Q: The target is a flavodoxin family protein from Eubacteriales: MEKLVIYYSQAYENTKTIAEMIQKEKATDIARIDTVEPYRGSYNEIVDQGQDEVQRNVQPAIKKLDVSIRDYDTIFIGTPTWWYTMAPAVSTFISKQNWNGKKVIIFQTHEGWPGHALDDMKEMCKGAQVIGEKAIQFDSTGGDTMITPVDEIKQWISKF

The starting design is a 64-residue minibinder: MTELEKFKKMNKEEKKEYVKKLAEKMAKREILTEEERQVLKQYLQDYEEENIDPELFQKYFGIQ

The two are predicted to dock like this:
Amino acid sequence: MEKLVIYYSQAYENTKTIAEMIQKEKATDIARIDTVEPYRGSYNEIVDQGQDEVQRNVQPAIKKLDVSIRDYDTIFIGTPTWWYTMAPAVSTFISKQNWNGKKVIIFQTHEGWPGHALDDMKEMCKGAQVIGEKAIQFDSTGGDTMITPVDEIKQWISKF
Amino acid sequence: MTELEKFKKMNKEEKKEYVKKLAEKMAKREILTEEERQVLKQYLQDYEEENIDPELFQKYFGIQ
Repeated sequence: MEKLVIYYSQAYENTKTIAEMIQKEKATDIARIDTVEPYRGSYNEIVDQGQDEVQRNVQPAIKKLDVSIRDYDTIFIGTPTWWYTMAPAVSTFISKQNWNGKKVIIFQTHEGWPGHALDDMKEMCKGAQVIGEKAIQFDSTGGDTMITPVDEIKQWISKF
Repeated sequence: MTELEKFKKMNKEEKKEYVKKLAEKMAKREILTEEERQVLKQYLQDYEEENIDPELFQKYFGIQ
């Protein structure tokens, strides 16, 4: 019954906050996805680059992870919402894995418009049994204030 | 007239409505044309330089 939470996070680290909550509540291992080439520039420049990458289906190279999903039966996967879908680095991670026989729980952080990120993630986790999903809302003014109630998130986490 | 030229002539409220429509297209998995992408780039620059409503920006275009 080995559990892992894996996530990409940018800007105010809102996705990291949720991943750490899962780690604490379920005693999971945790790993962060990082791109080999970091995004550079101001926040707005990264937002602009993100649009280009999402629209062109770019899968940026990611750094080698300290974990392998082979060692876990249950994997939580977290992403910020980039242009109504998963972050490009999350797409890279998911596309490289063999999901057969895995239970997967997916989550996104967003600022008021979740788009189709969870649907896109489910589509890419071919062979997995997706057993849960959640969209978690943060403050639409660009900060790290959580709008989705913490108790709602913990109740959701407790199902797994 | 290009979409960017049209956009530059718009007032603040017209620009806001234009980019909301672009966001709605992308939320439906539609791909922006190159002209529409140039408008979006201009809007992002305007946000960085001037007083675009921060709540609209983060809700529609935030990456947190």

How does it sit on the target?

A: Every structure and every change in binding here is a prediction, not a measurement. The binder's second helix lies against target W83, Y84 and W113. Its third helix runs along the target helix bearing V47, D48, Q51 and D52, while its fourth helix and tail reach target Y43, W82 and nearby loops.

Q: Does the binder mutant F57M bind less well than the starting design?

A: No, it is predicted to bind about as well. In the fourth helix, phenylalanine touches target Y43 and V47, whereas the flexible methionine keeps only V47. The ring appears dispensable, but nothing is gained, so the start remains the working design.

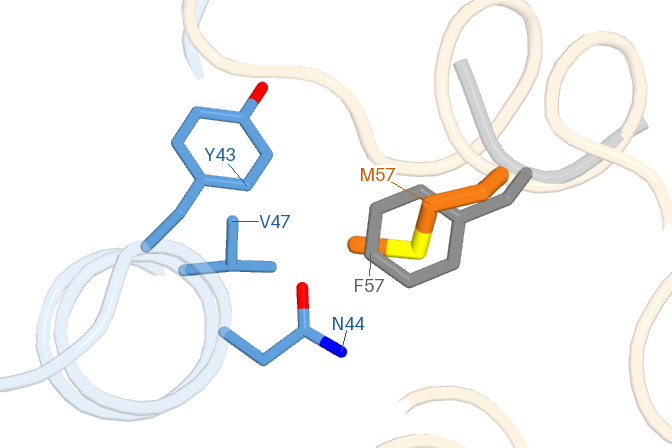
F57M near target Y43, N44 and V47, with the old side chain gray, the new one orange and target residues blue. In every panel, a dashed line is a polar contact in that particular model; some don't hold up in repeat predictions, and the text doesn't count them.

Q: Could M26I give the binder a tighter hold?

A: No, the modelled hold stays similar. Isoleucine in the second helix rests against target Q51, W83 and Y84, just as methionine does, suggesting that either hydrophobic shape suits this largely aromatic patch. Methionine stays.

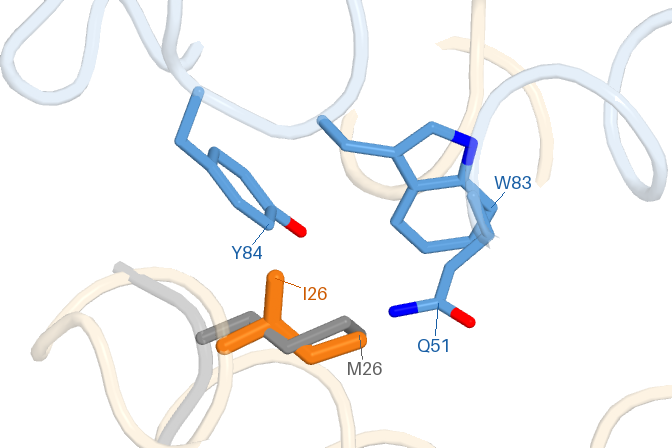
M26I beside target Q51, W83 and Y84.

Q: Is the E48R version a better binder than the working design?

A: No, they are predicted to be on par. This third-helix position still touches target N44, and arginine adds a salt bridge to target D48. Contacts elsewhere both form and break, perhaps offsetting the charge pairing. The substitution is not kept.

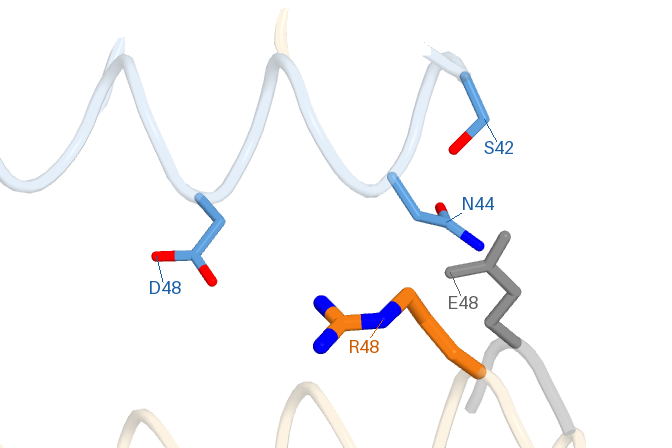
E48R with target S42, N44 and D48.

Q: Does I31V/K41R bind less well?

A: No, computed binding is much the same. Valine, in the loop after the second helix, preserves isoleucine's contact with target Q55. Arginine, in the third helix, loses lysine's close packing against target D48 but retains the salt bridge. Both substitutions conserve the chemistry, and neither is carried forward.

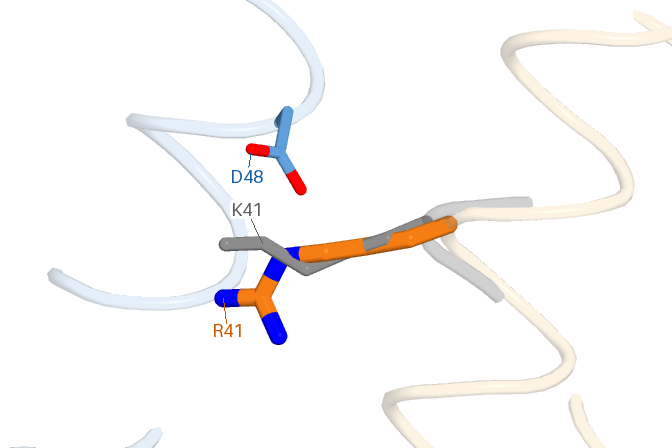
K41R beside target D48.

Q: Could L32K tighten the hold?

A: No, the predicted hold is far looser, so leucine stays. The backbone of this loop residue hydrogen-bonds to target Q55, but the mutant cannot be placed reliably, leaving its contacts unknown. Leucine may support the loop's shape in a way that charged lysine cannot.

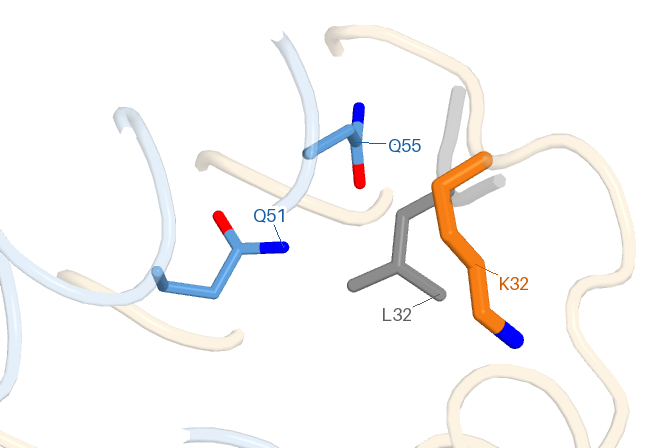
L32K laid onto the earlier design's pose, with target Q51 and Q55.

Q: Does Y60L make a better binder?

A: Yes, it is predicted to be better, and it becomes the working design. Leucine in the fourth helix keeps tyrosine's backbone hydrogen bond to target Y84 and its contact with target W113. Binder A23 now meets both those rings, and the backbone of binder M26 bonds to target H116, although binder Q58 leaves target T141. The smaller side chain may let the second helix settle closer.

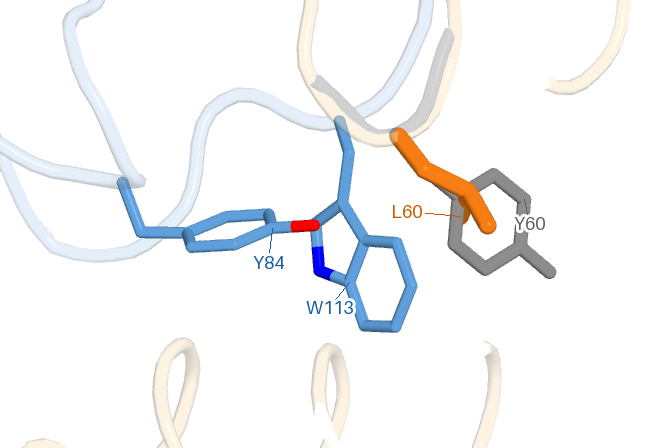
Y60L with target Y84 and W113.

Q: Does A23R/E48D bind less well than this working design?

A: Yes, far less well in the prediction, and it is dropped. Like alanine, arginine touches target Y84 and W113, while aspartate hydrogen-bonds to target N44, which glutamate only grazes. However, binder E24 and A27 lose target W113. Bulky arginine might displace the second helix, but neither substitution is tested alone.

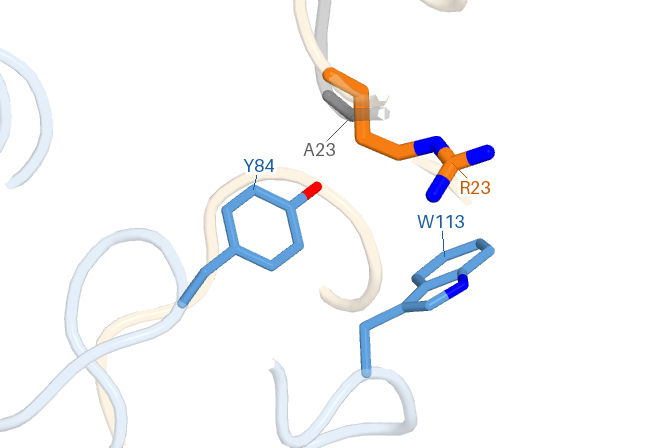
A23R with target Y84 and W113.

Q: Could K41Y give a tighter hold?

A: No, a much looser one is expected. Tyrosine lies against target D48 but cannot replace lysine's salt bridge, and binder A23, E24 and A27 all lose target W113. Since the mutant with arginine here is tolerated, positive charge probably matters. Lysine stays.

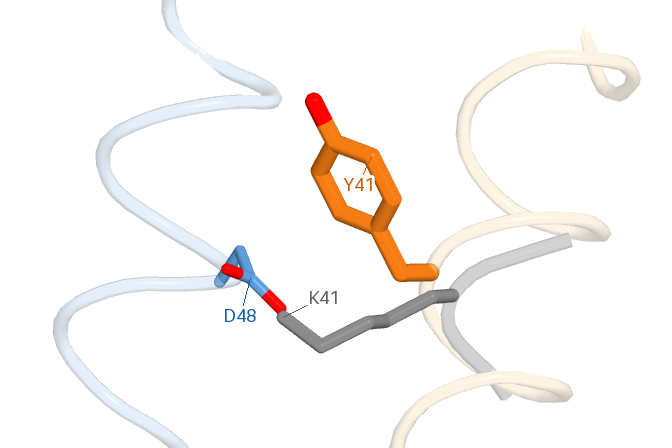
K41Y beside target D48.

Q: Is the Q64N version a better binder?

A: Yes, its computed binding is better, and it joins Y60L in the working design. The terminal residue still touches target Y12, Y43 and E111, but trades hydrogen bonds with target T109, E111 and G142 for bonds to Y43 and the backbone of N14. Binder L44 and E48 also gain hydrogen bonds, to target N44 and S42 respectively. The shorter amide seems to fit these surroundings better.

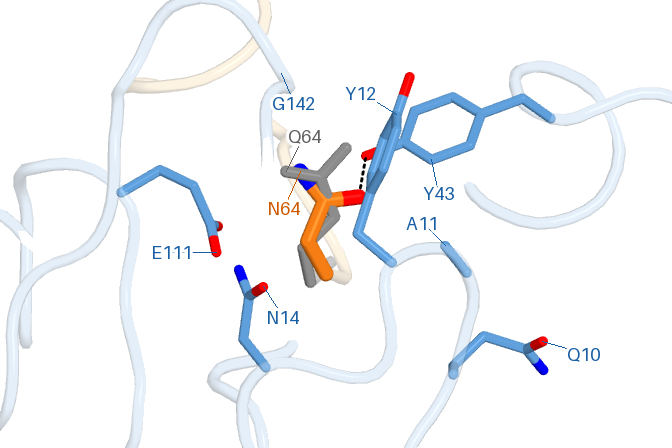
Q64N among target Y12, N14, Y43, E111 and G142.

Q: Does G62I weaken binding?

A: Yes, predicted binding is far weaker, so glycine stays. In the tail, glycine only brushes target Y43, T81 and E111. Isoleucine leans on target W83 and bonds to it backbone to backbone, but binder A23, E24 and A27 lose target W113. Making room for a side chain here may shift the binder.

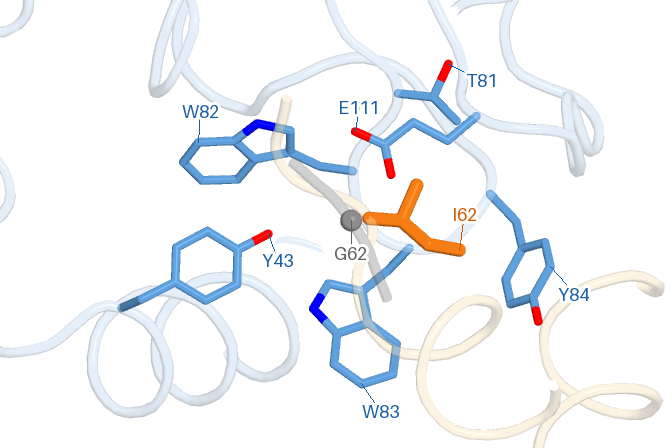
G62I among target Y43, T81, W83 and E111.

Q: Could M26V strengthen the hold?

A: No, the modelled hold is similar, and methionine is retained. Valine keeps target W83 and Y84 but loses Q51 and the backbone bond to H116. Binder A27 and R29 bond to that histidine instead, which may compensate.

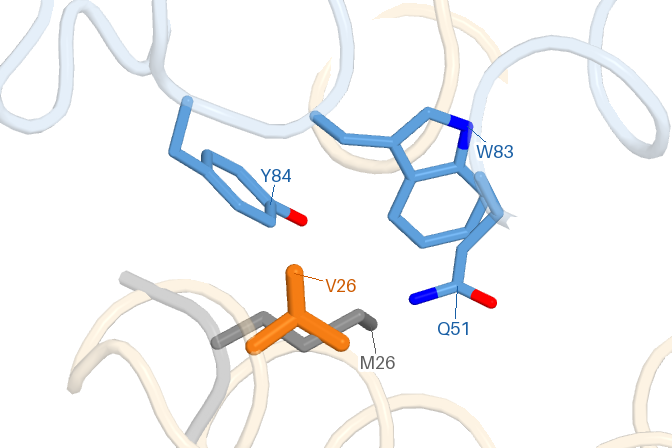
M26V beside target Q51, W83 and Y84.

Q: Is I31K/F57Y a better binder than the working design?

A: Yes, it is predicted to be, and both substitutions are carried forward. Lysine keeps isoleucine's contact with target Q55 and adds hydrogen bonds to that residue's backbone and to target N57. Tyrosine stays against target Y43 and turns phenylalanine's simple contact with target N44 into a hydrogen bond. Both offer polar groups to polar partners, so the credit cannot be assigned to either.

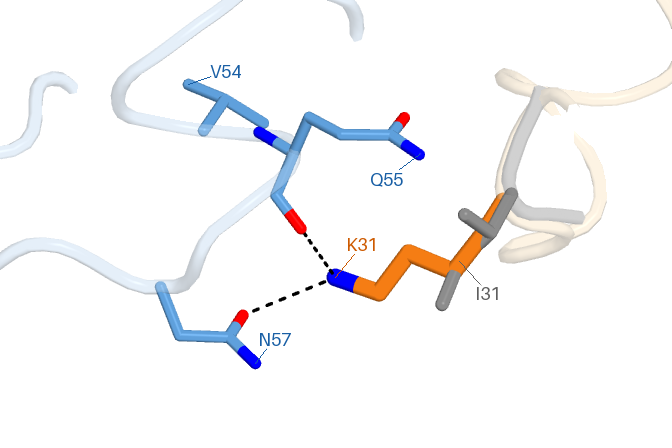
I31K with target V54, Q55 and N57.

Q: Does L44A bind less well?

A: Yes, computed binding falls sharply, so leucine stays. Alanine keeps the backbone hydrogen bond to target N44 but cannot reach target V47 and D48, and binder E24 and A27 lose target W113. Leucine's hydrophobic bulk probably helps seat the third helix.

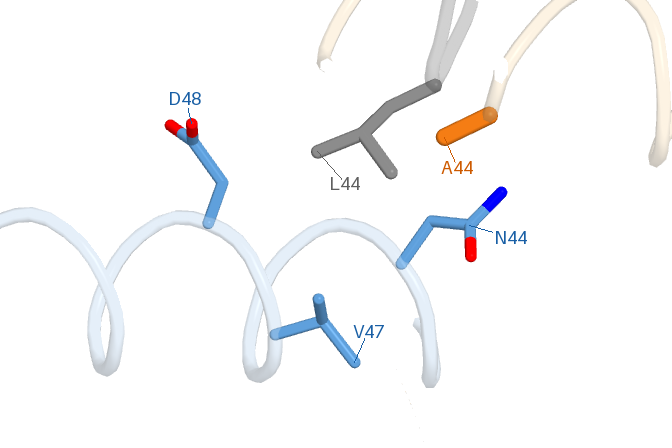
L44A with target N44, V47 and D48.

Q: Could R37Q give a tighter hold?

A: No, the predicted hold stays about the same. Glutamine in the third helix preserves arginine's hydrogen bond to target Q51 and contact with target Q55. The salt bridge to target D52 disappears, apparently at little cost. The working design keeps arginine.

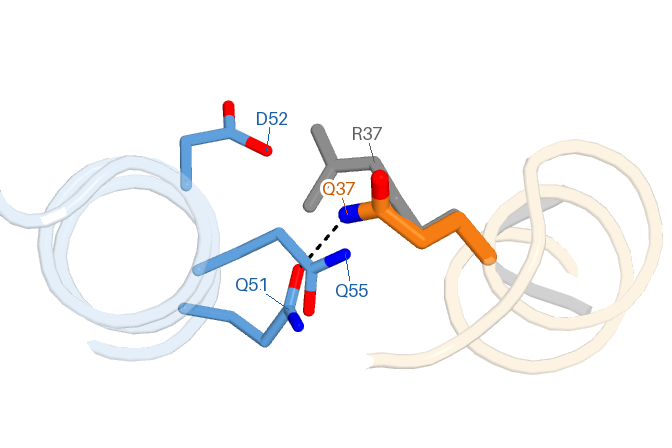
R37Q with target Q51, D52 and Q55.

Q: Is P54K/K59A a better binder?

A: No, it is predicted to be poorer and is set aside. In the fourth helix, proline only skims target S140, while the new lysine reaches target T141. Alanine at 59 largely gives up lysine's contacts with target G112 and W113, and binder A23 and A27 also lose that tryptophan. Those losses may explain the decline, though either substitution could be responsible.

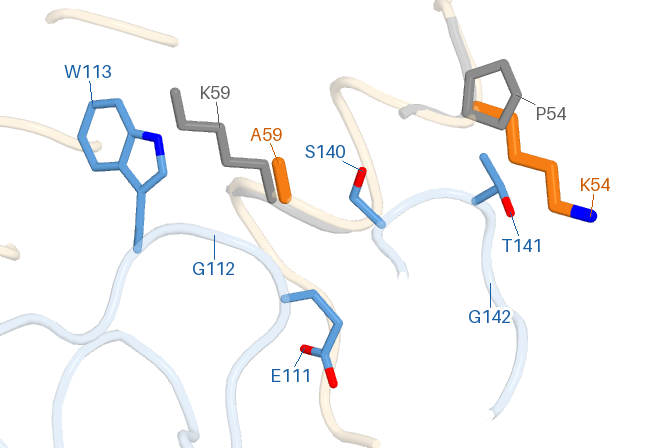
P54K/K59A near target G112, W113, S140 and T141.

Q: Does L60M/I63S bind less well?

A: Yes, it is expected to bind far less well and is not kept. Methionine touches target W83 in place of leucine's partners, Y84 and W113. In the tail, isoleucine nestles among target Y43, I46, V47 and W82, whereas serine meets target H110 and bonds to the backbone of target T81. A small polar residue probably suits that hydrophobic pocket poorly, but the two effects cannot be separated.

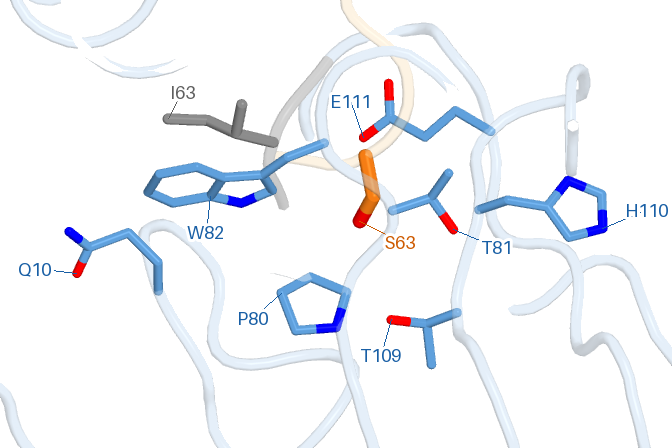
I63S near target T81, W82 and H110.

Q: Which design is best overall?

A: The one carrying I31K/F57Y/Y60L/Q64N, which is predicted to bind far better than the start, with a confidently modelled interface: MTELEKFKKMNKEEKKEYVKKLAEKMAKREKLTEEERQVLKQYLQDYEEENIDPELYQKLFGIN

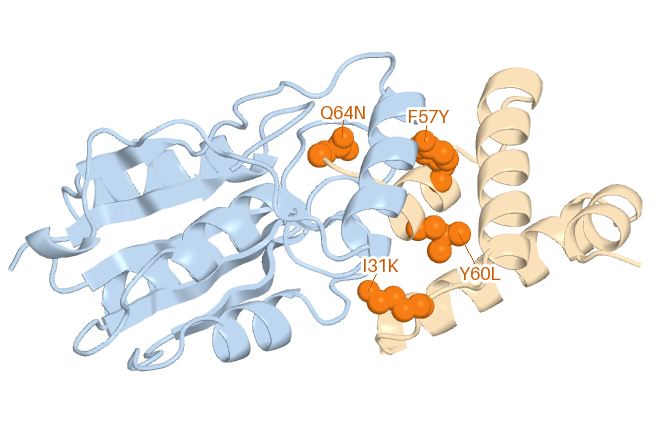
The final complex, with the target pale blue, the binder pale orange and side chains that differ from the start as orange spheres.

Q: What does this target want from a binder?

A: The predictions favor compact hydrophobic coverage of target Y84 and W113, supplied by binder A23, A27 and L60, with methionine, isoleucine or valine acceptable at 26. They also favor binder L44 against target V47, leucine in the loop at 32, and probably isoleucine in the pocket that binder position 63 fills.

Among polar contacts, they favor a positive charge at binder 41 facing target D48, while the charge at binder 37 appears optional. Asparagine suits binder position 64, and the pairing of binder K31 and Y57 supplies further hydrogen bonds.

They argue against shrinking binder L44 or putting lysine at 32, tyrosine at 41 or isoleucine at 62, and against the pairs A23R/E48D, P54K/K59A and L60M/I63S. Poorer mutants repeatedly gain a local contact while the second helix loses touch with target W113, so the predictions favor keeping that tryptophan covered.